Designing a nanobody against a putative Se/S carrier protein

How can one binder satisfy a surface that mixes oily side chains, positive charges and exposed backbone? Burying nonpolar groups is generally favorable, but polar groups that lose their water need new partners. This is the problem posed by a putative Se/S carrier protein-like domain-containing protein from Spirochaetia.

Target sequence: MLFIATFFTHFGAIKFREFAKKQNLECILMPVPRVLSSSCGTCARYKAEHWDIGFSDEALEGVFSLDKGDGYEQLFKAKE

Starting nanobody: QVQLQESGGGSVQAGGSLTLSCAASGYTYNSFAMGWFRQAPGKENEGVAAIDLVGGRATYADSVKGRFTISRDNAKDTVYLRMNSLKPEDTAIYYCASEVFDEEEGLSTLYWGQGTQVTVSS

Co-folded model of the target and the binder:
Amino acid sequence: MLFIATFFTHFGAIKFREFAKKQNLECILMPVPRVLSSSCGTCARYKAEHWDIGFSDEALEGVFSLDKGDGYEQLFKAKE
Amino acid sequence: QVQLQESGGGSVQAGGSLTLSCAASGYTYNSFAMGWFRQAPGKENEGVAAIDLVGGRATYADSVKGRFTISRDNAKDTVYLRMNSLKPEDTAIYYCASEVFDEEEGLSTLYWGQGTQVTVSS
Repeated sequence: MLFIATFFTHFGAIKFREFAKKQNLECILMPVPRVLSSSCGTCARYKAEHWDIGFSDEALEGVFSLDKGDGYEQLFKAKE
Repeated sequence: QVQLQESGGGSVQAGGSLTLSCAASGYTYNSFAMGWFRQAPGKENEGVAAIDLVGGRATYADSVKGRFTISRDNAKDTVYLRMNSLKPEDTAIYYCASEVFDEEEGLSTLYWGQGTQVTVSS
């Protein structure tokens, strides 16, 4: 399953990619899609069994499921 | 492939200012974010500031907020880090970085510069 993670900072995205890489998960950094709102313009697109791969919440802003249509279903949102 | 060249480093007394530049060359049209990292002796590499090349949104480490400003020129090939109110703890090698996304291959790559030394004396 494919997900997009958004972050409060670009540095959070970089940390997330390294965290996913240690679990042998496919993960790339890319520009945040225009239909999504994010604190920074960098997001991570990753493939996993579940959206929650155990990453620290402080850097993670949100997680969305990828859909073939135009919908991004929000699965997680940080309070800050 | 992207090459990054930092410049503008040097020595300054505490309270002073410096402006770093990072010039990008090569296949820069796929760059979507650029930023600055720093490494002080005996410390881990830390993020300092970053900017989206589309939209121009900037983010900063808490330790530099209000003192440092990241910006870019209209050509999108150069980013700047204006550093004001410098402190001895800002002493580090500053590295420019650029994130590149290849839509065709579905791949991204983070490129690094060679670094420029900033020294802030009391």

Every structure and outcome here is computed, and none comes from a binding measurement. Numbering runs sequentially along each chain and follows no antibody scheme.

The target's site comprises helical residues H10, F11, I14 and R17, strand residues I28 to P31, T42 and R45, and loop residues F8, T9 and S38 to G41. The nanobody meets it with its three binding loops, CDR1 to CDR3, and part of its framework. Mutations are always in the nanobody. Each candidate is made from, and compared with, the best design so far, called the parent sequence.

1. Problem: What happens when A50L in CDR2 is combined with F101I and L107M in CDR3? Solution: The candidate is predicted to bind more weakly, so the parent sequence stays. In the parent, A50 sits against target H10 and F11, F101 covers target I28, M30 and P31, and L107 only grazes I28. The candidate has no reliable modelled position on the target, so its contacts are unknown. Leucine may crowd position 50, or the lost ring may matter, but the mutations cannot be judged separately.

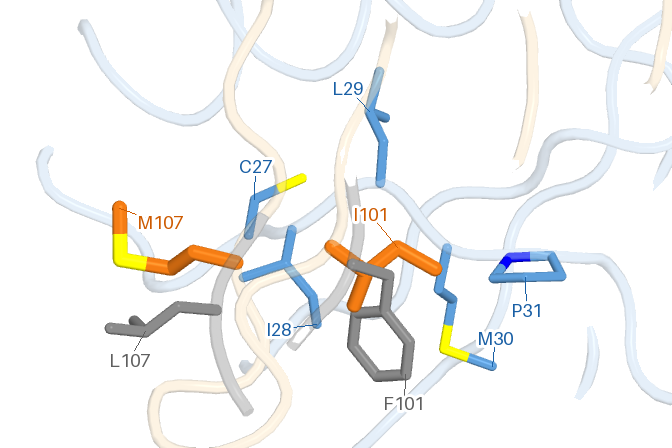
F101I and L107M overlaid on the parent pose near target C27 to P31, with old side chains gray, new ones orange and target residues blue. Here and below, any dashes link polar atoms that lie close in one sampled model; the text goes by what most predictions agree on, which may be fewer bonds.

2. Problem: How does F101N fare alone? Solution: Predicted affinity is lower, and the mutation is dropped. Target I28, M30 and P31 form a nonpolar patch beneath the nanobody's phenyl ring. The new binding geometry is uncertain, but a small, polar amide is plausibly a poor cover for that patch.

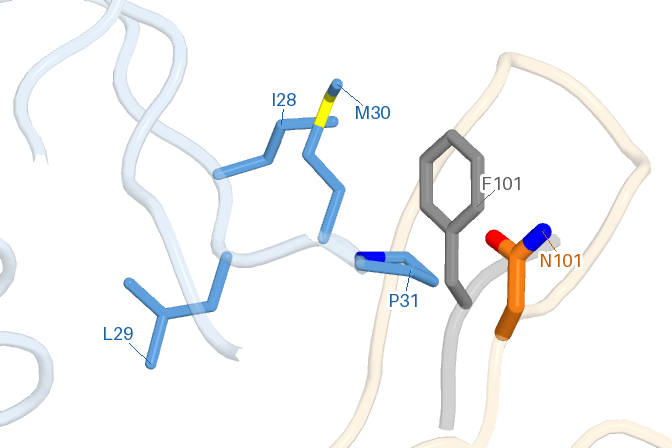
F101N overlaid on the parent pose beside target I28, M30 and P31.

3. Problem: What do F101M, L107I and S108T, all in CDR3, do together? Solution: The calculation disfavors them, and none is kept. Besides the contacts of F101 and L107, the parent has S108 lying against target L29 and hydrogen bonding to its backbone. Methionine stays nonpolar and threonine keeps a hydroxyl, yet no dependable pose emerges. Changes of shape may be responsible, though no single mutation can be blamed.

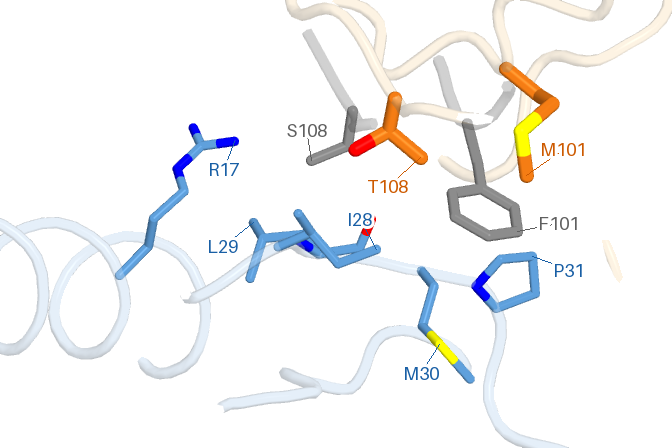
F101M and S108T overlaid on the parent pose near target R17 and I28 to P31.

4. Problem: What is the effect of F101I by itself? Solution: It is expected to reduce affinity and is discarded. This isolates one mutation from candidate 1, and the binding mode is again unresolved. Isoleucine is hydrophobic, so oiliness alone seems insufficient: a flat ring probably spans target I28, M30 and P31 better than a short, branched chain.

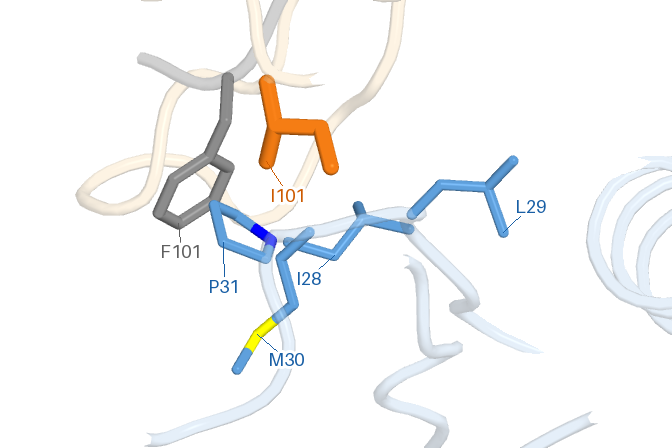
F101I overlaid on the parent pose next to target I28, M30 and P31.

5. Problem: How does the complex respond to D52Y in CDR2? Solution: The mutation is predicted to destabilize the complex, leaving the parent sequence in place. D52 hydrogen bonds to target H10 and to the backbone of target G41, against which it nestles. Tyrosine's contacts cannot be established, but its large ring is unlikely to reproduce the geometry of a compact carboxylate.

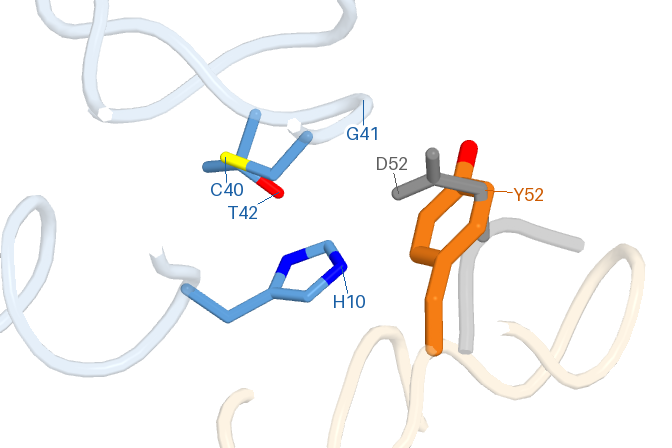
D52Y with target H10, C40, G41 and T42.

6. Problem: What follows from G55N, also in CDR2? Solution: This candidate is predicted to bind more weakly and is set aside. G55 has no persistent contact with the target, and the variant cannot be placed with confidence, so contacts do not explain the result. Glycine's unusual backbone freedom may help shape the loop.

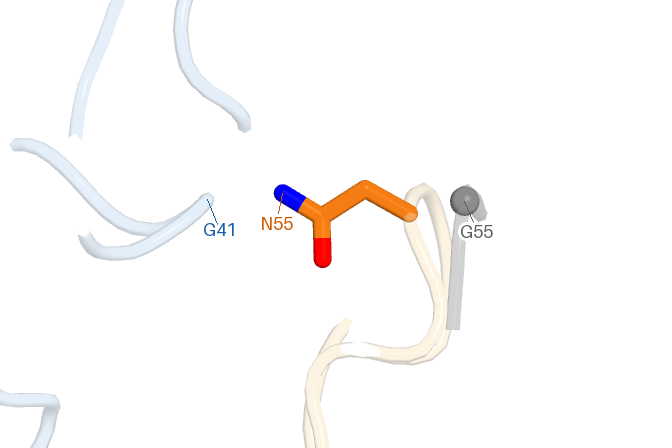
G55N near target G41.

7. Problem: Does D52Q raise or lower predicted affinity? Solution: It lowers it, so D52 stays. Glutamine can form hydrogen bonds, but it is longer than aspartate and uncharged. No trustworthy pose shows whether it reaches target H10 or G41. Together with D52Y, this suggests that the position prefers a short acceptor, a negative charge, or both.

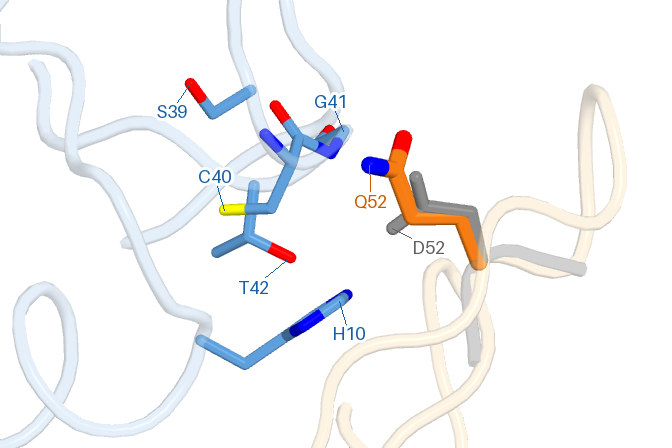
D52Q overlaid on the parent pose near target H10 and S39 to T42.

8. Problem: What does S108Y do in CDR3? Solution: Tyrosine is disfavored by the calculation and is not retained. Serine sits close enough to the target strand to hydrogen bond with the backbone of L29. Tyrosine carries its hydroxyl much farther out and may not fit, although the variant's placement is too uncertain to confirm a clash.

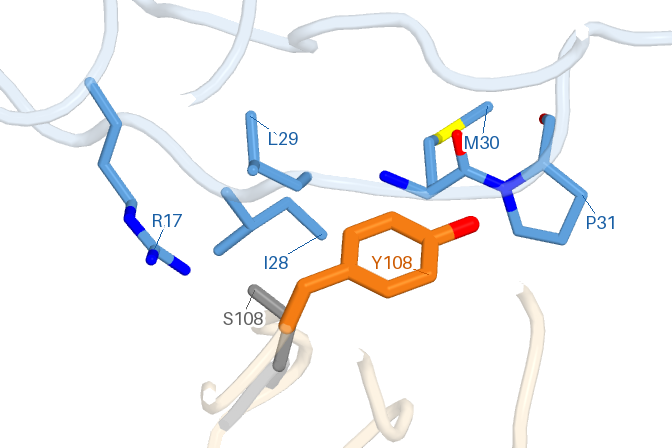
S108Y overlaid on the parent pose near target R17 and I28 to P31.

9. Problem: How do the CDR3 mutations F101W, G106A and L110F perform as a set? Solution: Predicted affinity falls, and the parent sequence stands. In the parent, G106 only brushes target I28 and R45, and L110 lightly meets target I14 and R17. All three replacements add bulk, and the model finds no settled arrangement. Tryptophan may be too large for the patch under F101, but either companion could equally be responsible.

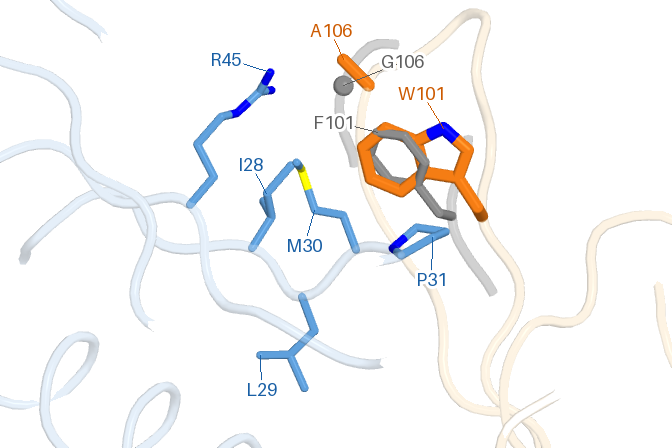
F101W and G106A with target I28 to P31 and R45.

10. Problem: What comes of A50S in CDR2? Solution: It is expected to reduce affinity, so alanine remains. The methyl group of A50 rests on the rings of target H10 and F11. Serine's contacts are undetermined, but its hydroxyl may lose water there without gaining a partner. With candidate 1, this hints that the position suits something small and nonpolar.

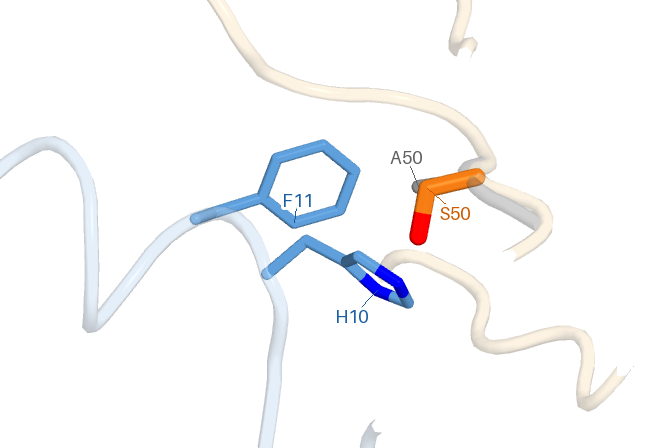
A50S overlaid on the parent pose beside target H10 and F11.

11. Problem: How does R57G in CDR2 affect the design? Solution: Weaker binding is predicted, and R57 is kept. Arginine hydrogen bonds to the backbone of target S38. Glycine has no side chain to reach that loop and may also loosen CDR2. Either effect could contribute, and no convincing pose is available to distinguish them.

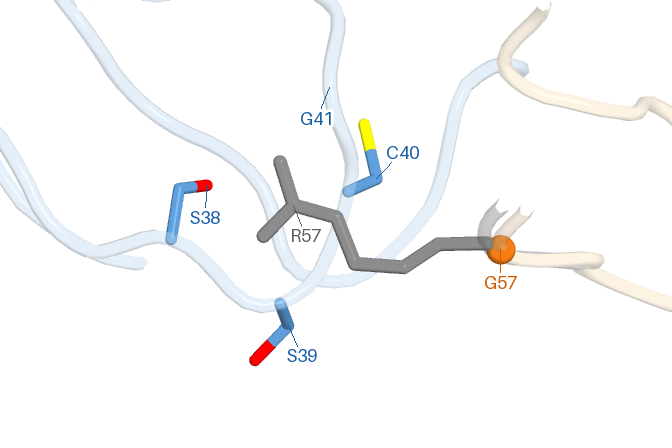
R57G near target S38 to G41.

12. Problem: What happens with A33Y in CDR1 plus I51S and T59W in CDR2? Solution: The combination is predicted to destabilize the complex and is not carried forward. A33 skims target H10 and T42, and I51 scarcely reaches H10. T59 lies against target T9 and H10 and hydrogen bonds to the histidine. Two large rings might overfill this area, or losing isoleucine might weaken the loop's support, but the new pose is unreliable and the cause stays open.

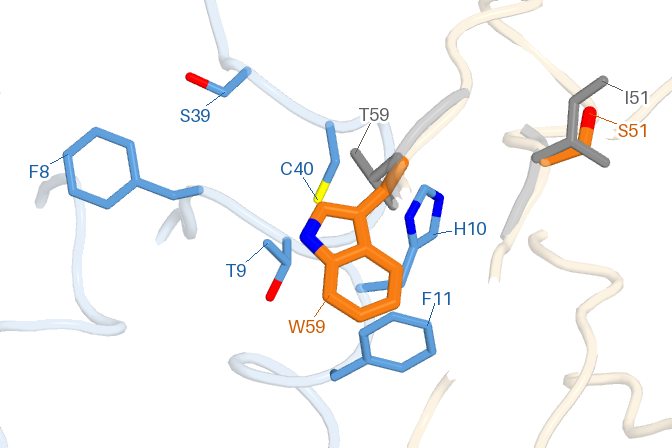
T59W and I51S overlaid on the parent pose near target F8 to F11, S39 and C40.

13. Problem: What is the effect of G106D in CDR3? Solution: The candidate is predicted to bind more tightly and becomes the parent sequence. Where glycine made only glancing contact with target I28 and R45, aspartate forms a salt bridge with R45. The gain likely comes from giving this positive charge a partner, which the alanine in candidate 9 could not do.

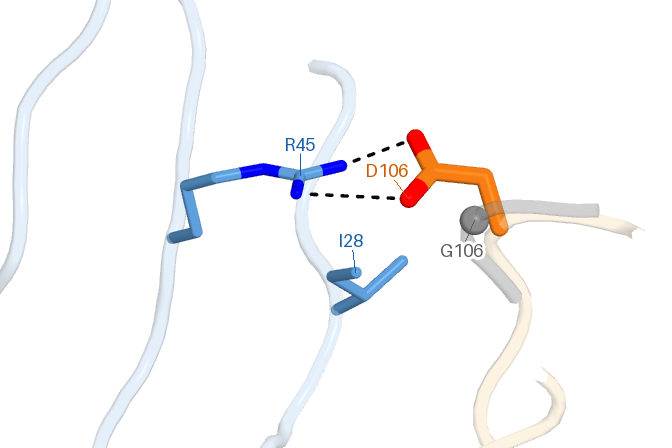
G106D with target I28 and R45.

14. Problem: How does E99F in CDR3 change things? Solution: Predicted affinity is much higher, and F99 joins D106 in the parent sequence. Glutamate formed a salt bridge with target R17 and touched target L29. Phenylalanine gives up both and settles against target H10, I14 and T42. Burying a ring here is apparently worth more than the ion pair, perhaps because a carboxylate is costly to strip of water in such surroundings.

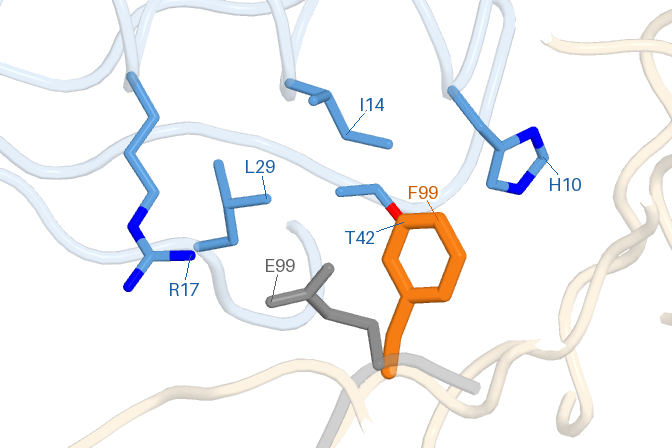
E99F among target H10, I14, R17, L29 and T42.

15. Problem: What results from T59Q in CDR2 together with F101Y and L110D in CDR3? Solution: The calculation favors this candidate, and all three mutations enter the parent sequence. L110 rested against target I14, whereas D110 forms a salt bridge with target R17, the charge that E99 once paired with. Y101 covers target I28, M30 and P31 as phenylalanine did, consistent with a preference for a six-membered ring. Q59 keeps threonine's contact with target T9 and its hydrogen bond to the H10 backbone, but loses the packing and side-chain hydrogen bond with that histidine. Elsewhere, S108 gains contact with target I28, while F99 leaves target T42. D52 no longer hydrogen bonds to target H10 or presses against G41. The new salt bridge is a plausible contributor, but no mutation is isolated.

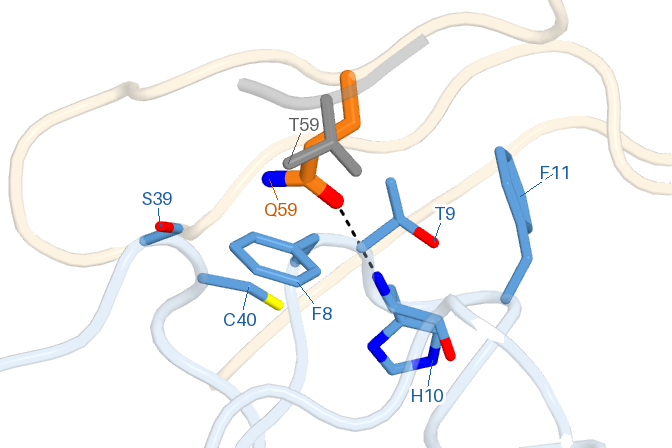
T59Q with target F8 to F11, S39 and C40.

16. Problem: What does the reversal F99E do in this background? Solution: It is predicted to destabilize the complex greatly, so F99 stays. Glutamate regains its salt bridge with target R17 and touches target H10 and L29, but the ring's contact with target I14 is gone. Both directions of the swap thus point to the value of nonpolar bulk here. With D110 present, another acid near R17 may also add little.

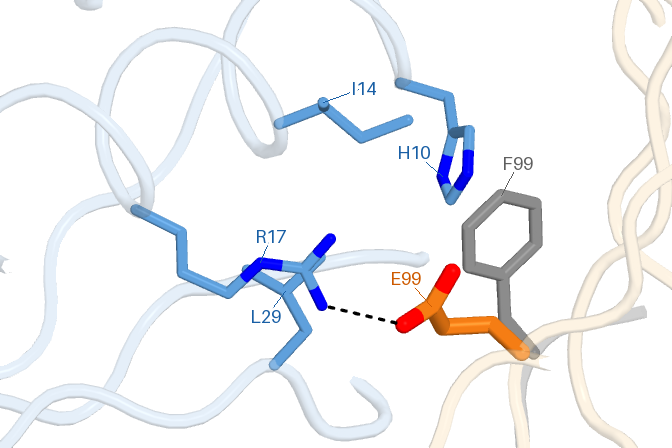
F99E among target H10, I14, R17 and L29.

The best design is candidate 15, carrying T59Q, E99F, F101Y, G106D and L110D. It is predicted to bind much more tightly than the starting nanobody, and its interface is modelled with confidence.

Final sequence: QVQLQESGGGSVQAGGSLTLSCAASGYTYNSFAMGWFRQAPGKENEGVAAIDLVGGRAQYADSVKGRFTISRDNAKDTVYLRMNSLKPEDTAIYYCASFVYDEEEDLSTDYWGQGTQVTVSS

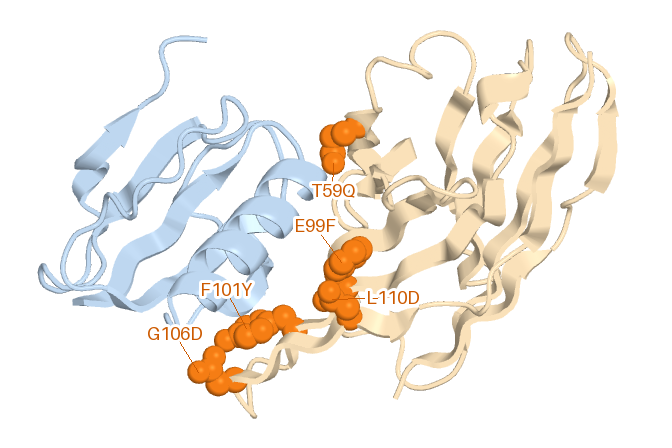
The whole final complex, with the target pale blue, the nanobody pale orange and side chains that differ from the start as orange spheres.

What does this target want from a binder? The predictions favor aromatic cover for its nonpolar surfaces. The clearest case is nanobody F99 against target H10 and I14. Phenylalanine or tyrosine at 101 suits target I28, M30 and P31. Two rings that are never varied complete the cover: F32 on target L29 to P31 and T42, and framework F37 on target F11 and I14.

The predictions also favor acids facing the target's arginines: D106 for R45 and, with less direct evidence, D110 for R17. Polar nanobody residues engage the target backbone, with D52 bonding to G41, R57 to S38 and S39, Q59 to H10, and S108 to L29. Position 50 appears to need a small nonpolar side chain, and glycine is preferred to asparagine at 55.

The calculations argue against asparagine or isoleucine at 101, larger replacements for D52 or S108, serine at 50 and glycine at 57. Most strongly, they disfavor glutamate in place of the ring at 99, even though it makes a salt bridge.